Interviewer: What surface does the binder cover on this target, a ribonuclease HI family protein from Aquabacterium sp.?

Designer: A positively charged stretch near the target's C terminus, and a neighbouring patch of loops and helices. These structures and outcomes all come from structure prediction, with no binding measured.

Interviewer: The target is: MTARPTPPSEAWVIHCDGGAHPNPGKMGLGYVATAPDGQTHRHACTLPGTGCNNEAEFQAAIHAMQFAQQQGATSVHLFSDNSIVVEQLSNRVCAPIQRLAGLIDAARTVQATFECVTWTWVPRHRNGEADALARQALGLPAKASVCPGKIRRKQQKVHRP

The starting minibinder is: QTFKGFDYEIYKVEEEDDDYYFYLNVRRKGGKVKPIKLEPERFKNIFDAFDRAEYTIQKLAAQ

Here is the predicted structure of the unmutated complex.
């Protein structure tokens, strides 16, 4: 393998996002997948059961990769605004986050069917279409949020559930 | 709580308008406490906050 890095012309480019609303609660996911020929596919769905934001994020990754697999993709470039997703799926030797281990293992299994997978972190405001699809699945308004600074009122220690 | 040679605690901080976020106090045993704010929108749920704490400590342990 003396070739320079493979250009993305043969790869699918996918942005994915998931969320639970309320959190924890009903989960939804969305992804935007762009084929090498430039055709764009948009998907939104709800997930069975209830869970947390991080679970929904990993489910979105799994569903997005399964879609690409069904399309015959061999190379995928994936984007997420969740750094846990990016780290856990781009670093094959890192220990799984304990609560998410089953989803991480499932995602890694799907990932192994591709010849090439890359994950890139993006800031939330640059993942807006996938976020809007995830919110659409849950019947929520699709929009970016801006949070101004707030005064701290009260703090308390919490215990692991 | 203890993970990979660190002691840590998670605090919920309530703000105006019924908003809140979590922060993580972490230290190596015998070291100074280092506070780390966990992003409010991503970690409004206690389970997500503990996921983030575990991720954060794994990164610290690898340094």
């Amino acid at each position: 393998m003396t070739a320079r890095p493979t250009p993305p012309s043969e790869a699918w480019v996918i942005h994915c996002d998931g969320g639970a609303h309320p959190n924890p609660g009903k989960m939804g996911l969305g992804y935007v997948a762009t084929a090498p020929d430039g055709q764009t596919h948009r998907h939104a769905c709800t997930l069975p059961g209830t869970g947390c934001n991080n679970e929904a994020e990993f489910q979105a990754a799994i569903h997005a990769m399964q879609f690409a697999q069904q399309q015959g993709a061999t190379s995928v470039h994936l984007f997420s605004d969740n750094s846990i997703v990016v780290e856990q799926l781009s670093n094959r030797v890192c220990a799984p986050i304990q609560r998410l281990a089953g989803l991480i293992d499932a995602a890694r299994t799907v990932q192994a069917t591709f010849e090439c997978v890359t994950w890139t972190w993006v800031p939330r405001h640059r993942n807006g279409e996938a976020d809007a699809l995830a919110r659409q699945a849950l019947g929520l308004p699709a929009k970016a949020s801006v949070c101004p600074g707030k005064i701290r009122r009260k703090q308390q220690k919490v215990h692991r559930p | 709580q203890t993970f990979k040679g660190f002691d840590y605690e998670i605090y919920k901080v309530e703000e105006e308008d019924d908003d809140y976020y979590f922060y993580l106090n972490v230290r190596r045993k015998g070291g100074k406490v280092k506070p780390i704010k966990l992003e409010p929108e991503r970690f409004k749920n206690i389970f997500d906050a503990f996921d983030r704490a575990e991720y954060t400590i794994q990164k610290l342990a690898a340094q």

How do they meet?

Designer: The binder's second strand pairs with that charged stretch. Its helix lies across the patch, where binder Asp48 and Asp51 form salt bridges with target Arg99.

Interviewer: True or false: mutating binder isoleucine 10 to asparagine is predicted to outperform the running best, our starting design.

Designer: False, it is predicted to underperform. Ile10, in the second strand, packs against target Val158 and shares a backbone hydrogen bond with it. Asparagine keeps neither contact and the pose shifts, suggesting that a polar side chain suits this greasy neighbour poorly.

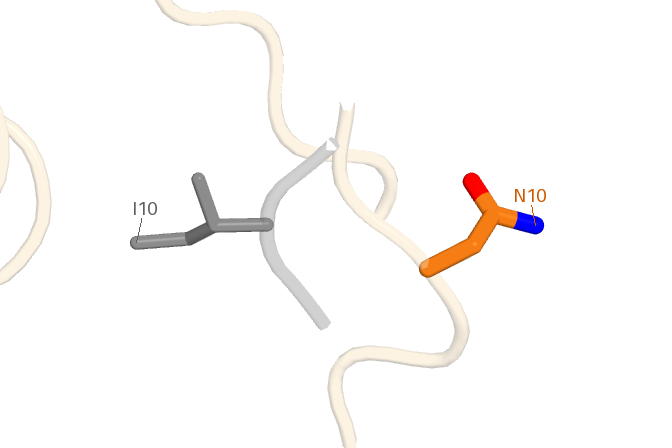
Isoleucine 10 to asparagine, old binder overlaid on the new pose, with the old side chain gray, the new orange, and no target residue (blue in close-ups) near enough to draw. Here and below, any dashes link polar atoms that lie close in one sampled model; some don't hold up in repeat predictions, and the text doesn't count them.

Interviewer: True or false: with lysine 44 to asparagine and arginine 52 to methionine, predicted binding falls below the running best.

Designer: False; predicted binding improves, and both mutations carry forward. In the binder's loop, Asn44 hydrogen-bonds to target Asn23, where lysine had no steady contact. In the helix, Met52 gives up arginine's hydrogen bond to target Ser83 but still packs against Ile84. Both remove positive charge near a basic target, though either could be responsible.

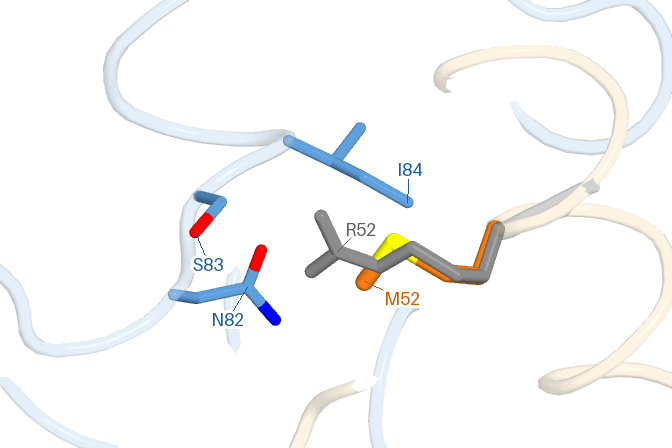
Arginine 52 to methionine, with target Asn82, Ser83 and Ile84.

Interviewer: Does tyrosine 55 to phenylalanine gain or lose predicted affinity?

Designer: Neither; predicted affinity is about conserved, so tyrosine stays. Both rings rest against target Ser83, Ile84 and Glu87 from the binder's helix, so the hydroxyl seems dispensable.

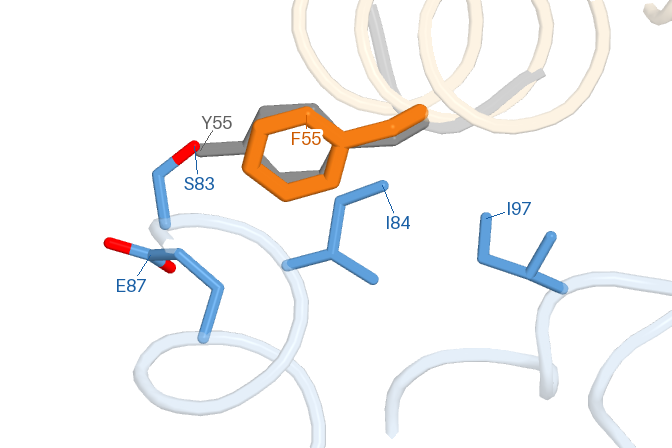
Tyrosine 55 to phenylalanine, with target Ser83, Ile84, Glu87 and Ile97.

Interviewer: True or false: glutamate 16 to tryptophan with glutamate 54 to lysine would beat the running best in the model.

Designer: False, the pair is predicted to underperform. At the strand's end, Trp16 packs against target Lys150, which glutamate only grazed, but binder Asp19 loses its salt bridge there. In the helix, Lys54 gives up contacts with target Ile97 and Gln98 and sits near Arg160, where like charges plausibly repel.

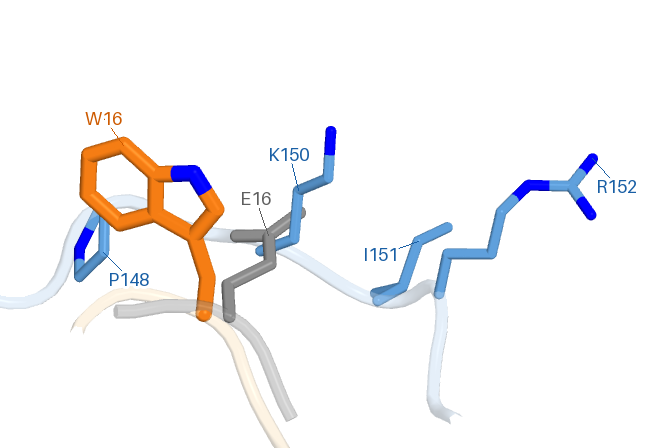
Glutamate 16 to tryptophan, with target Pro148, Lys150, Ile151 and Arg152.

Interviewer: True or false: isoleucine 10 to threonine with glutamine 58 to lysine weakens predicted binding.

Designer: True, it is predicted to bind less well. The smaller Thr10 only brushes target Val158 and loses the backbone bond. In the helix, Lys58 trades a hydrogen bond to target Ala95's backbone for one to Pro96's. I suspect the loosened strand, though this step cannot separate the two.

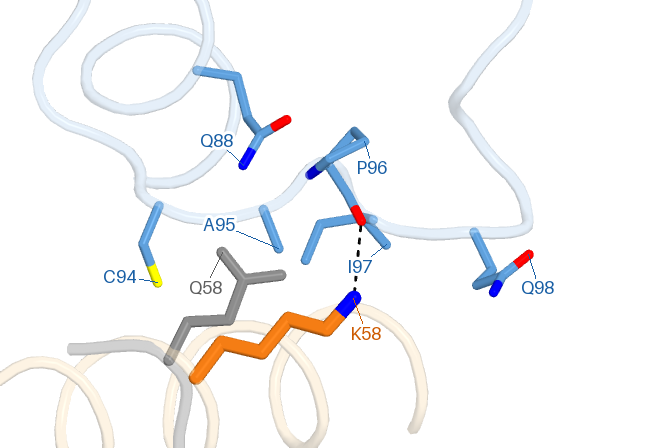
Glutamine 58 to lysine, with target Gln88 and Cys94 through Gln98.

Interviewer: What happens to predicted affinity with phenylalanine 22 to leucine and tyrosine 55 to glutamine?

Designer: It drops in the model. Phe22, in the binder's third strand, reaches target Val158; leucine does not. Gln55 keeps target Ile84 and Glu87 but loses Ser83, and the pose shifts. Either missing ring could matter.

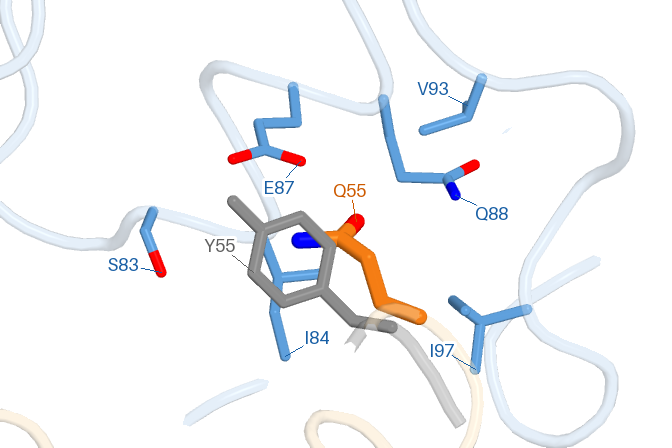
Tyrosine 55 to glutamine, with target Ser83, Ile84, Glu87, Gln88, Val93 and Ile97.

Interviewer: True or false: tyrosine 11 to asparagine with glutamate 14 to threonine is predicted to outperform the running best.

Designer: False, they roughly tie in the prediction, and neither mutation is kept. Asn11 replaces packing against target Lys157 with a hydrogen bond to its backbone. Thr14 stops packing against target Lys154 but bonds to the backbone there and at Arg153. Preserved strand pairing may explain the tolerance.

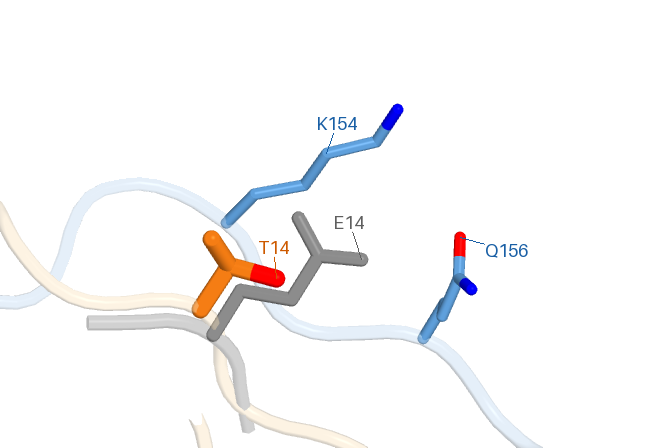
Glutamate 14 to threonine, with target Lys154 and Gln156.

Interviewer: True or false: with glutamate 14 to leucine and tyrosine 55 to glutamine, predicted binding is weaker.

Designer: True, it is predicted to bind far less well. Leu14 keeps glutamate's contacts with target Lys154, while Gln55 loses target Ser83 but gains Ile97 and Gln88. Binder Asp19 also lets go of target Lys150. These contacts hardly explain so large a fall.

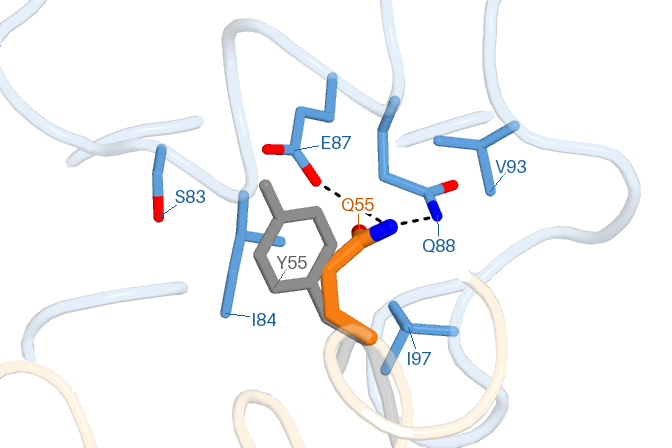
Tyrosine 55 to glutamine, with target Ser83, Ile84, Glu87, Gln88, Val93 and Ile97.

Interviewer: Does arginine 42 to lysine with asparagine 45 to serine gain or lose predicted affinity?

Designer: It gains predicted affinity, and both loop mutations join the running best. Arg42 sat near the like charges of target Arg124 and Arg135. Lys42 instead forms salt bridges with target Asp17, Glu57 and Asp81, perhaps because its compact tip fits that acidic cluster. Ser45 still touches target Asn23, but loses the hydrogen bond to it and the packing against Pro24. Lysine looks the likelier contributor, but is not tested alone.

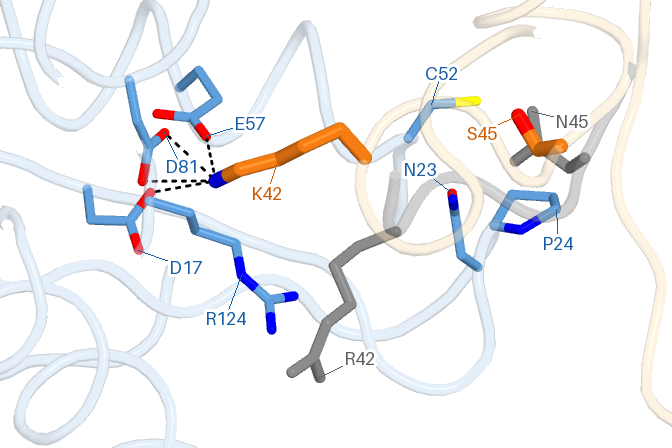
Arginine 42 to lysine and asparagine 45 to serine, with target Asp17, Asn23, Pro24, Cys52, Glu57, Asp81 and Arg124.

Interviewer: True or false: on this background, tyrosine 55 to phenylalanine would win in the model.

Designer: False, the prediction is again about a tie, and tyrosine stays. The ring keeps the same target partners, although binder Lys42 loses its bridge to target Asp17.

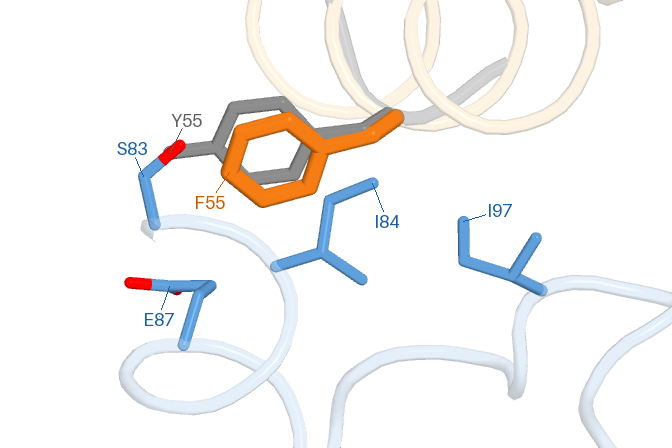
Tyrosine 55 to phenylalanine, with target Ser83, Ile84, Glu87 and Ile97.

Interviewer: True or false: isoleucine 10 to leucine with glutamate 14 to aspartate lowers predicted binding.

Designer: True, predicted binding is far weaker. Leu10 retains its contacts with target Val158, and Asp14 keeps its backbone bonds, losing only the packing against target Lys154. Farther off, binder Lys42 swaps target Glu57 for Asp131. Both new residues favor strands less than their predecessors, which might contribute, but the contacts leave the size unexplained.

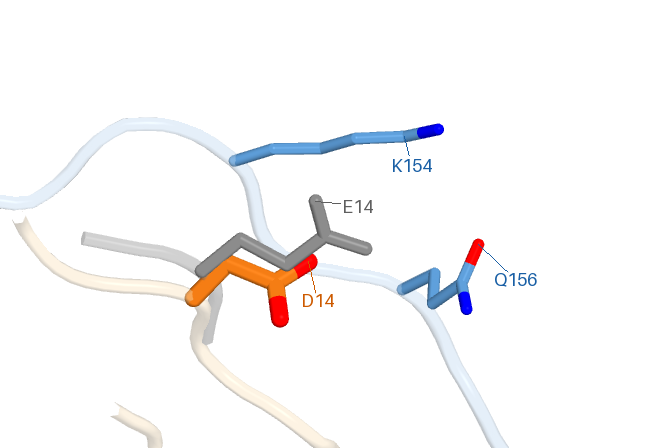
Glutamate 14 to aspartate, with target Lys154 and Gln156.

Interviewer: Does lysine 12 to asparagine gain or lose predicted affinity?

Designer: It loses predicted affinity. Asn12 keeps the backbone bond to target Gln156 and adds contact with Val158, but binder Phe22 loses its hold on that valine. Asparagine, a poor strand former, may unsettle its neighbours.

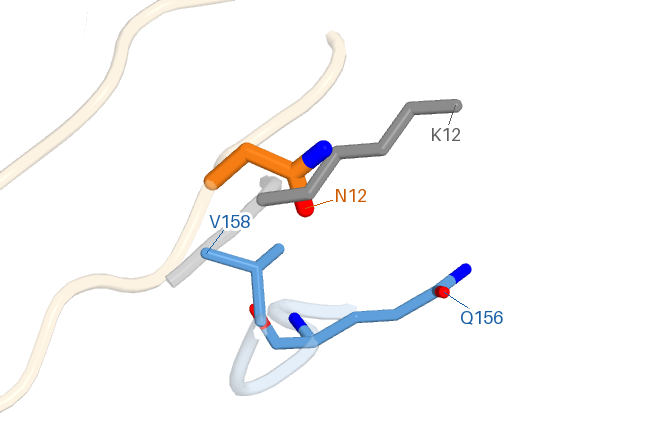
Lysine 12 to asparagine, with target Gln156 and Val158.

Interviewer: True or false: asparagine 44 to glutamate is predicted to outperform the running best.

Designer: False, it is expected to underperform. Glu44 touches target Asn23 without asparagine's hydrogen bond, and binder Glu41 loses target Asn53 and Arg124. This loop position seems to prefer a short, neutral amide.

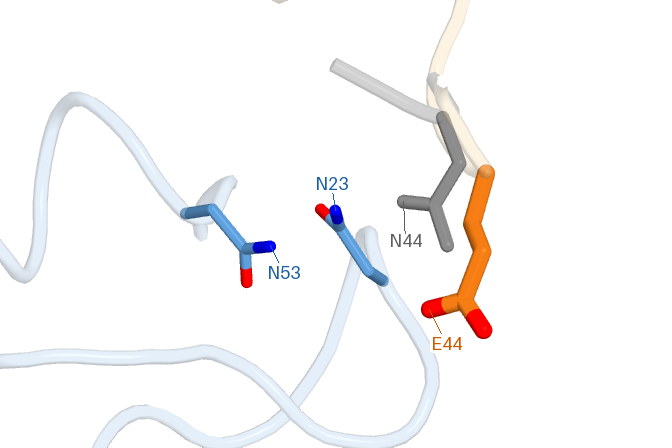
Asparagine 44 to glutamate, with target Asn23 and Asn53.

Interviewer: True or false: with glutamate 39 to aspartate, predicted binding falls behind.

Designer: False; predicted binding improves, and the mutation is kept. Glu39, in the binder's loop, had no steady partner, whereas Asp39 forms a salt bridge with target Arg124. The shorter side chain presumably positions the same charge better.

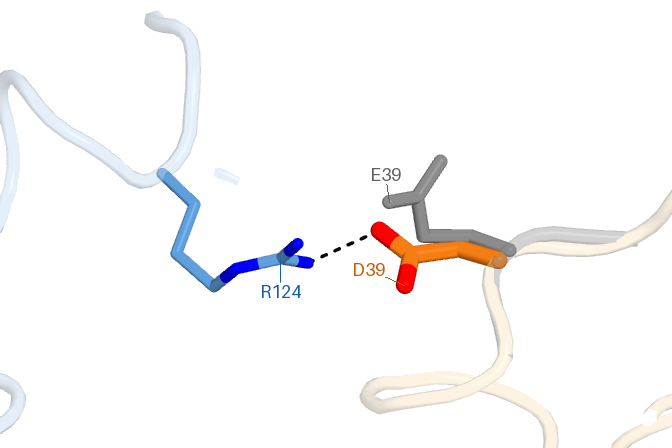
Glutamate 39 to aspartate, with target Arg124.

Interviewer: Do glutamate 16 to aspartate and phenylalanine 22 to alanine together gain or lose predicted affinity?

Designer: They lose a great deal of predicted affinity. Asp16 gives up the backbone bond and packing with target Ile151. Ala22 cannot reach target Val158, and binder Ile10 loses its backbone bond there. The strand pairing appears to fray at both ends, with the blame unresolved.

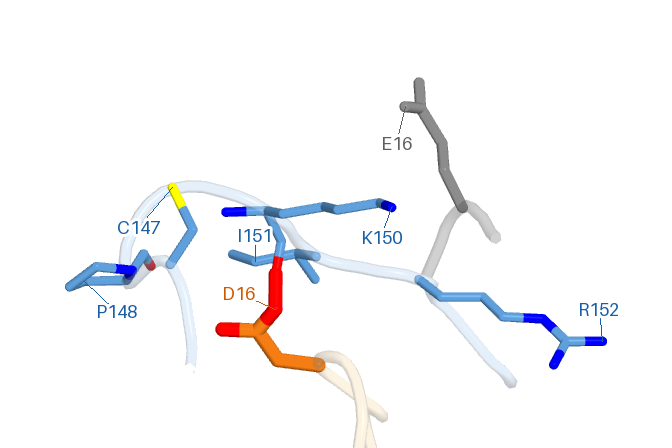
Glutamate 16 to aspartate, old binder overlaid on the new pose, with target Cys147, Pro148, Lys150, Ile151 and Arg152.

Interviewer: True or false: tyrosine 8 to arginine with glutamate 15 to histidine would beat the running best in the model.

Designer: False, it is predicted to underperform badly. Tyr8 hydrogen-bonds to target Arg160, whereas Arg8 puts a like charge beside it. His15 loses glutamate's packing against target Lys150. Both make the binder's strand less negative, probably a poor match for its basic partner.

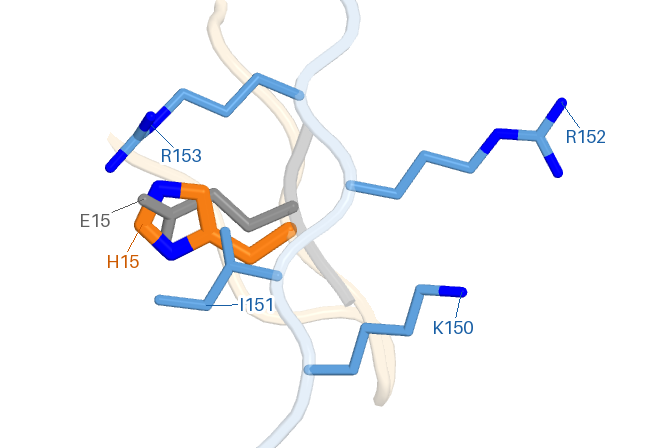
Glutamate 15 to histidine, with target Lys150, Ile151, Arg152 and Arg153.

Interviewer: Which design comes out best overall?

Designer: The one carrying Asp39, Lys42, Asn44, Ser45 and Met52. Its predicted binding is far better than the start's, and its modelled interface is confident: QTFKGFDYEIYKVEEEDDDYYFYLNVRRKGGKVKPIKLDPEKFNSIFDAFDMAEYTIQKLAAQ

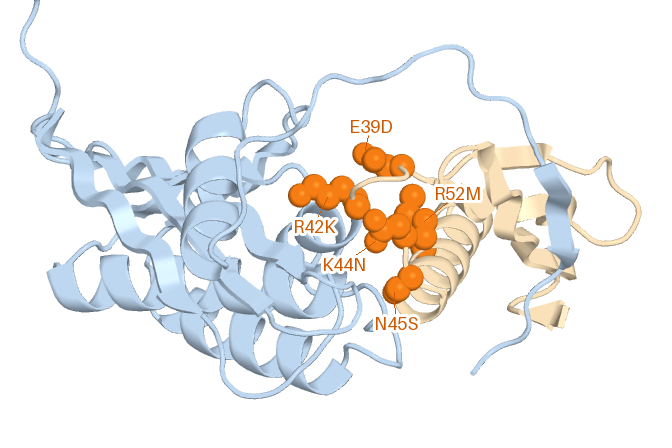
The final complex, target pale blue and binder pale orange, with side chains that differ from the start as orange spheres.

Interviewer: What does this target want from a binder?

Designer: The predictions favor a strand paired along target Ile151 to Val158, with binder Ile10 and Phe22 against that valine, Tyr8 at target Arg160, and acidic residues near target Lys150 and Lys157.

In the binder's loop, they favor Asp39 for target Arg124, Asn44 for target Asn23, and Lys42, alongside Ser45, for the acidic cluster. In its helix, Met52 and an aromatic ring at 55 cover target Ile84. Binder Phe47, Asp48, Phe50 and Asp51 also carry the interface, though no step varies them.

The predictions argue against positive charge near target Arg160, smaller side chains at binder positions 10 and 22, and substitutions that loosen the strand pairing.